Student: The target is a DinB-like domain-containing protein: MTKEIEHLLQAFEEWALFVKTMIHLQERIWNSSLEEGKWTMKSIVSHVMLWDRYFYKEAIEKITLKQPVTLKHMNFEEFNRKAIEFGNRTETSEIVNKAITYRHKIMNDIRGLSEEQLHQTYLDAEGNVFYIPQYLKDFIWHDQHHMEPLKTYLESLEA

The starting binder is a nanobody, numbered sequentially along its chain: QVQLVESGGGLVRPGGSLRLSCAASGSGLPFFMYGWYRQAPGKQRELVARIILRTMIEYADSVKGRFTISRDNAKNAVYLQMNSLKPEDTAVYYCNAEVDDPGTTEYWGQGTQVTVSS

Here is the predicted structure of the unmutated complex.
Amino acid sequence: MTKEIEHLLQAFEEWALFVKTMIHLQERIWNSSLEEGKWTMKSIVSHVMLWDRYFYKEAIEKITLKQPVTLKHMNFEEFNRKAIEFGNRTETSEIVNKAITYRHKIMNDIRGLSEEQLHQTYLDAEGNVFYIPQYLKDFIWHDQHHMEPLKTYLESLEA
Amino acid sequence: QVQLVESGGGLVRPGGSLRLSCAASGSGLPFFMYGWYRQAPGKQRELVARIILRTMIEYADSVKGRFTISRDNAKNAVYLQMNSLKPEDTAVYYCNAEVDDPGTTEYWGQGTQVTVSS
């Protein structure tokens, strides 16, 4: 495994470590919105978890099993709506457990791949490209997109 | 305010190339998704290319192998490299972006004209 992939996995784990720091927060805080009309904390964690579940099931797990990836075009608006609905219907402890579990499943499976598998480009049936190093870079960036507002919100509660 | 500003359109002969650019201005949030759409006179607006992060890229069948979408997250910009242009590529090209928020807020540019003719 290259030094760059090791660094990417370290950065990719940061989301799970951050979620763990929030386990003991009051349910009222979990259900609160960061701003008017924005994500609740619970919805953000559900949203990131559902992306992890998607990529785990449709790409990473398939690669581990030496099966074709099954990624497909997503209706992004519908995906986000379903993440909010899931968060609203699901106990916080379950969301947190799933968030941590899927993140670690992805990381553990990637750590078990050969160098060839790690640097191979994969094509789905629609010809879309999946490339593990780019996937990790993209979702580290996506994590930061959501973590920064969460950190700001939590700091505002301490003042 | 966020605005999308396209540039790089123009008149080109068949077989030529153009590079379209689209940059966000205003209070900058990185966009989750960018797209290029086009509309010829009397026709419906159609998807040309879409990029979600850099992990998922989609092209219309009519442009596969000729057009390339890319993005620069540091500049909040998306690009469309158009090669081997044909008269049927003549259209107004629109930049689109979506924010990763509950409402999936989207923005559209004003469009840039691309004309492919002798």

Where does it sit?

Tutor: On a mostly helical surface, where the target presents aromatic W51, F55, F76 and W141, acidic E77 and D138, and a cluster of histidines, H47, H142 and H146. Every structure and effect on binding here is a model's prediction, not a measurement. Each trial builds on the current lead, which changes only when a variant beats it.

Student: The binder's R54 and T55, in CDR2, hydrogen-bond to target D138, and D100, in CDR3, bonds to the histidine cluster. Tell me whether R54→N/T55→M/D100→V leaves the nanobody holding the target more or less tightly than the starting design.

Tutor: Far less tightly, by prediction, with no reliable pose. Both polar anchors, at D138 and at the histidines, change together, so no single substitution can be blamed.

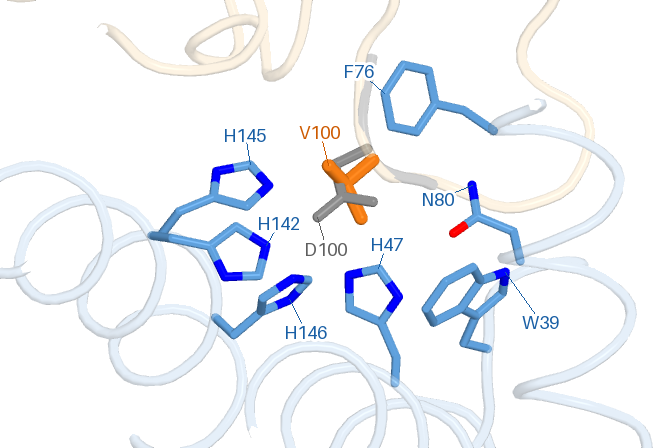
Position 100 in D100→V, with the old side chain gray, the new one orange, and target residues including H47, H142 and H146 blue. Dashes in these pictures mark polar contacts in a single prediction; the text goes by what most predictions agree on, which may be fewer bonds.

Student: The binder's D101 bonds to target N80 through its backbone. Would D101→T hurt the grip?

Tutor: Yes, it is expected to weaken it, and the placement becomes uncertain. Threonine could make the same backbone bond, so that contact doesn't explain the loss.

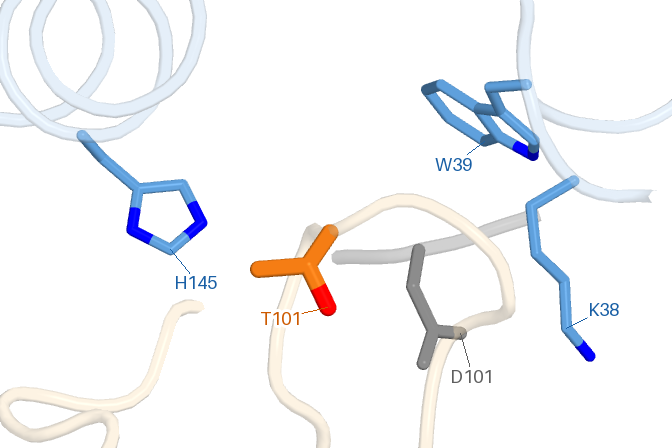
D101→T beside target K38, W39 and H145.

Student: Besides bonding to the histidines, binder D100 rests against target F76. How does D100→Y compare with the current lead?

Tutor: Predicted binding is much poorer, with no trustworthy pose. A bulky, neutral ring probably cannot replace a compact carboxylate among those histidines.

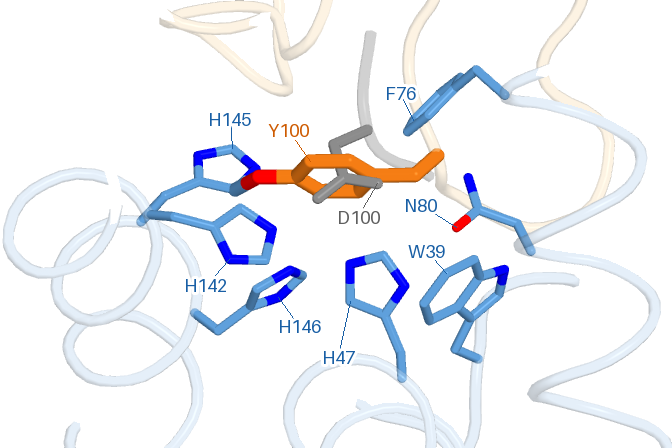
D100→Y amid target H47, F76, H142 and H146.

Student: Binder D100 also makes a backbone bond to target W39. Would D100→E be a step backward?

Tutor: Yes, modelled binding worsens. Glutamate still bonds to all three histidines, but the W39 backbone bond goes, and binder E98 ends up near the target's like-charged E77. The extra methylene seems to displace the loop, so length appears to matter as well as charge.

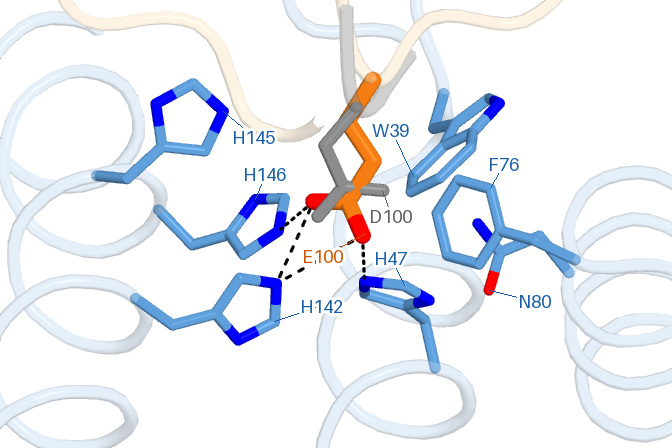
D100→E with target W39, H47, H142 and H146.

Student: Binder T55 lies against target F55, F130 and Y135 while bonding to D138. Is T55→N better or worse?

Tutor: Much worse in the prediction, which finds no dependable pose. Asparagine can hydrogen-bond, but may lack the shape and methyl group that suit these aromatic neighbors.

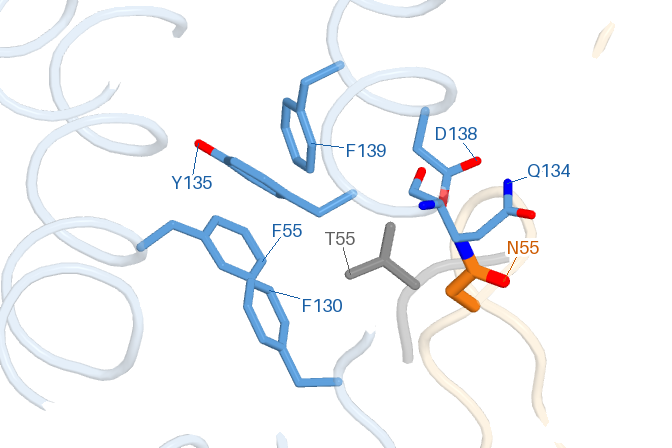
T55→N, laid onto the earlier design's pose, near target F55, F130, Y135 and D138.

Student: Back at binder D101, with its backbone bond to target N80, would D101→N weaken the hold?

Tutor: The model says yes. Asparagine only grazes target K38 and W39, and binder D100 loses its backbone bond to W39. Both replacements tried here remove a negative charge, which may be useful near K38.

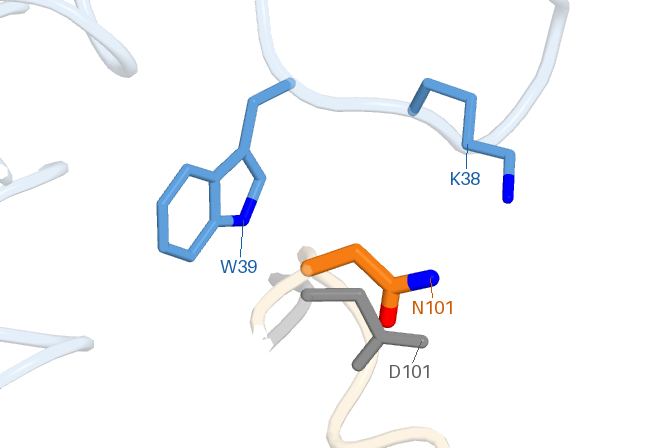
D101→N next to target K38 and W39.

Student: In CDR2, L53 contacts target D138, F139 and W141, M56 contacts W51 and F55, and I57 brushes N128. How does L53→E/M56→L/I57→Y compare?

Tutor: It is predicted to bind far worse, and no pose is convincing. A carboxylate beside the target's D138 is a plausible culprit, but this trial cannot separate the substitutions.

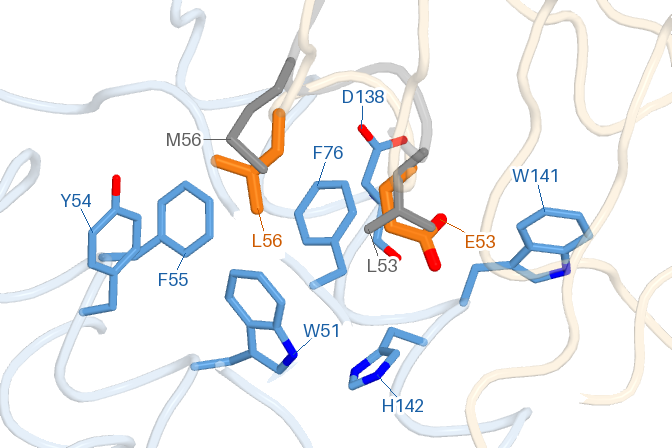
L53→E/M56→L with target W51, F55, D138 and W141.

Student: P102, in CDR3, sits against target K38 and W39. Would P102→E set the binder back?

Tutor: Yes, a long way, in the model, leaving its position unresolved. Despite the nearby lysine, glutamate may be a poor trade for a ring that stiffens the loop and fits against tryptophan.

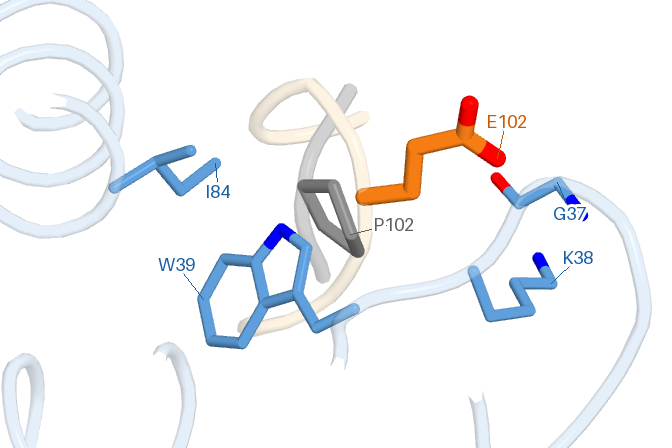
P102→E near target G37, K38 and W39.

Student: E98, also in CDR3, hardly reaches target F76. Does E98→Q leave the binder better or worse off than the current lead?

Tutor: Better, as computed, and this becomes the current lead. Glutamine hydrogen-bonds to target E77, probably turning repulsion between acids into a useful pairing. Binder D101 loses its bond to target N80, so that bond appears dispensable.

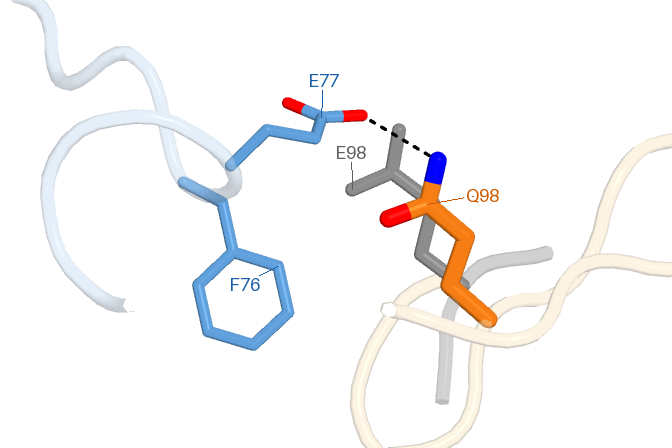
E98→Q beside target F76 and E77.

Student: Would P102→N, again replacing the binder's proline against target K38 and W39, hurt the grip?

Tutor: Yes, weaker binding is predicted. Asparagine keeps both contacts, but binder D100 loses its bond to target H47 as D101 moves toward the histidines. As with glutamate, the missing ring may let the loop rearrange.

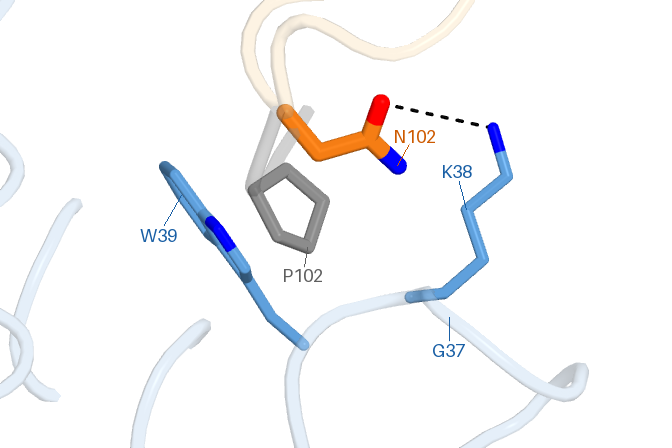
P102→N with target G37, K38 and W39.

Student: In the current lead, T55 touches target F55 and bonds to D138 through both backbone and side chain. How does T55→A compare?

Tutor: It binds worse in the model. Alanine keeps the F55 contact and backbone bond but has no hydroxyl for D138. Since asparagine also fared poorly, threonine's combination of shape and hydroxyl seems to count.

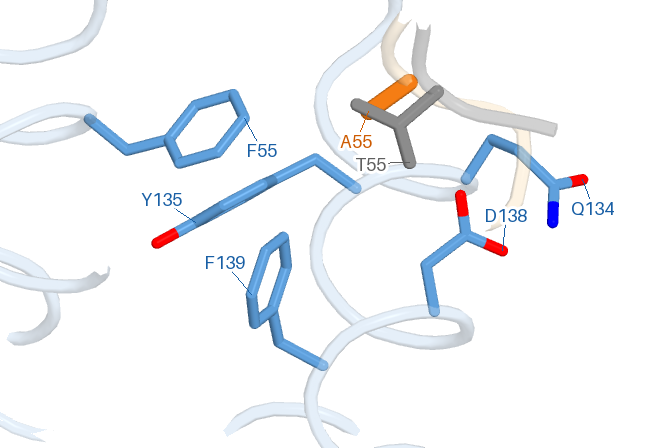
T55→A near target F55, Y135 and D138.

Student: T104, in CDR3, leans on target E77. Would T104→G be a step backward?

Tutor: No, predicted binding more or less stands still, so the lead keeps threonine. Glycine scarcely reaches E77, while binder Q98 gains contact with target F76. This side chain seems to contribute little.

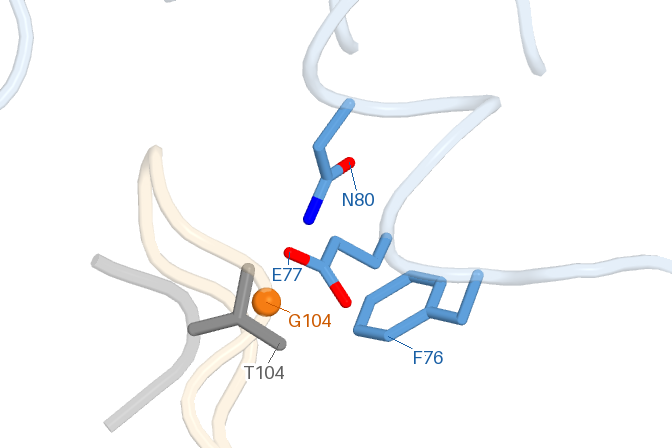
T104→G beside target F76, E77 and N80.

Student: P30, in CDR1, touches target W141. Binder R54 touches Q134 and makes a backbone bond to D138, and M56 meets W51, F55 and M74. Is P30→F/R54→T/M56→L better or worse?

Tutor: Far better, by prediction, and all three carry forward. Binder F30 spreads across target W141, H142 and H145. T54 adds a side-chain bond to target D138, though T55 loses its backbone bond there. L56 keeps methionine's contacts and adds target Y54, L71 and H73. Broader nonpolar packing and the new hydroxyl could both help, but none of the substitutions is tested alone.

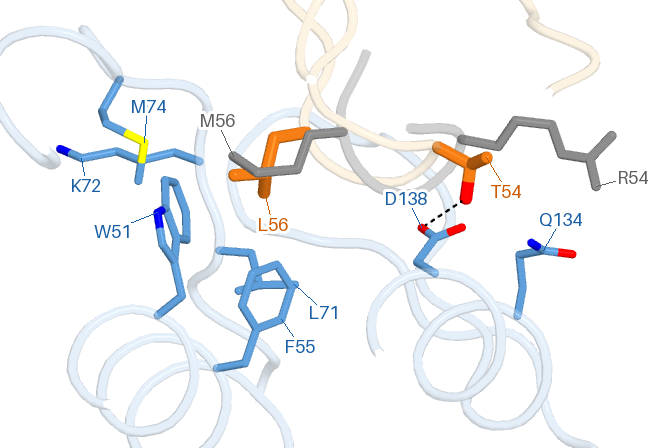
R54→T/M56→L among target W51, F55, L71, M74, Q134 and D138.

Student: I52, in CDR2, now nestles against target H73 and F76. Would I52→T weaken the hold?

Tutor: Yes, severely, according to the model. The binder adopts a different pose, in which threonine has no consistent target contact. Isoleucine's larger nonpolar surface probably helps seat CDR2 against those rings.

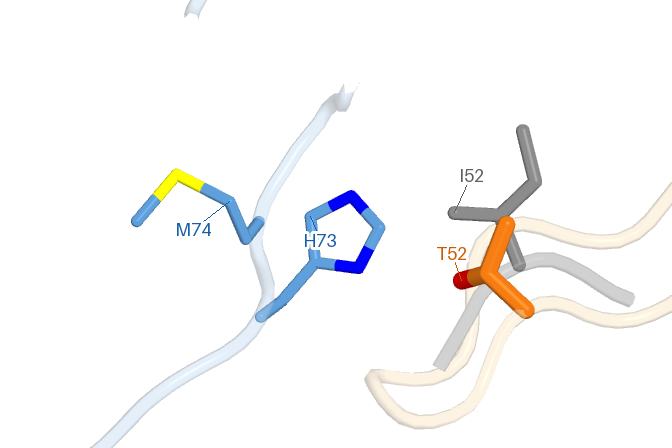
I52→T near target H73 and M74, with the old binder laid onto the new pose.

Student: M33, in CDR1, rests on target F76. How does M33→Q compare with the current lead?

Tutor: It is expected to bind better and becomes the lead. Glutamine hydrogen-bonds to target H73, while binder D100 regains its backbone bond to W39 and its contact with F76. An amide seems to suit a position within reach of histidine.

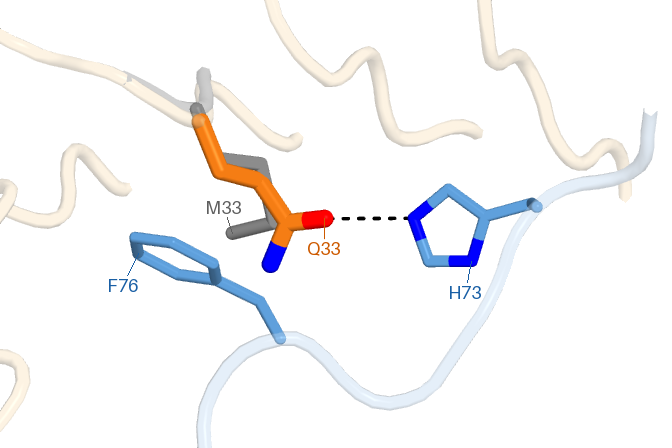
M33→Q with target H73 and F76.

Student: Which design is best overall?

Tutor: The one carrying P30→F/M33→Q/R54→T/M56→L/E98→Q. It has a confidently modelled interface and is predicted to bind far better than the start: QVQLVESGGGLVRPGGSLRLSCAASGSGLFFFQYGWYRQAPGKQRELVARIILTTLIEYADSVKGRFTISRDNAKNAVYLQMNSLKPEDTAVYYCNAQVDDPGTTEYWGQGTQVTVSS

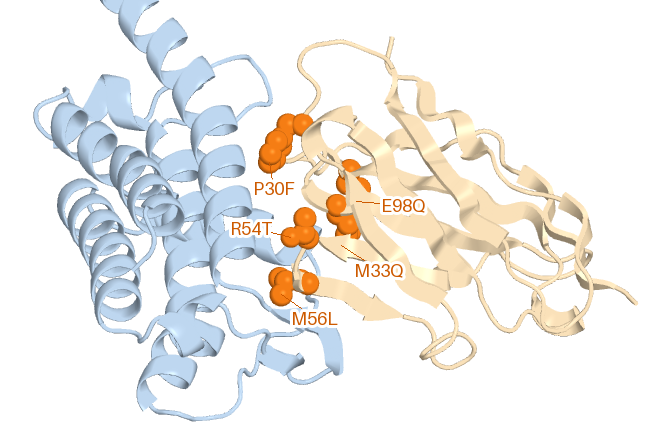
The final complex, with the target pale blue, the binder pale orange, and side chains that differ from the start as orange spheres.

Student: So what does this target want from a binder?

Tutor: The predictions favor aspartate at binder position 100 for the histidine cluster, followed by D101, which forms a salt bridge with target K38 in the final design, and P102 against W39. They favor glutamines at binder positions 33 and 98, bonding to target H73 and E77.

The binder's F30, F32, I52, L53 and L56 supply nonpolar packing on the aromatic surface around target W51, F55, F76 and W141. Threonines at binder positions 54 and 55 suit the region around target D138, with T54 making the bonds in the final design. Support for F30, T54 and L56 comes only as a group, and F32 is never varied.

The predictions argue against a longer or bulkier residue at binder position 100, a neutral one at 101, losing the proline at 102, an acid facing target E77, or a small polar residue at 52. Binder position 104 looks more forgiving.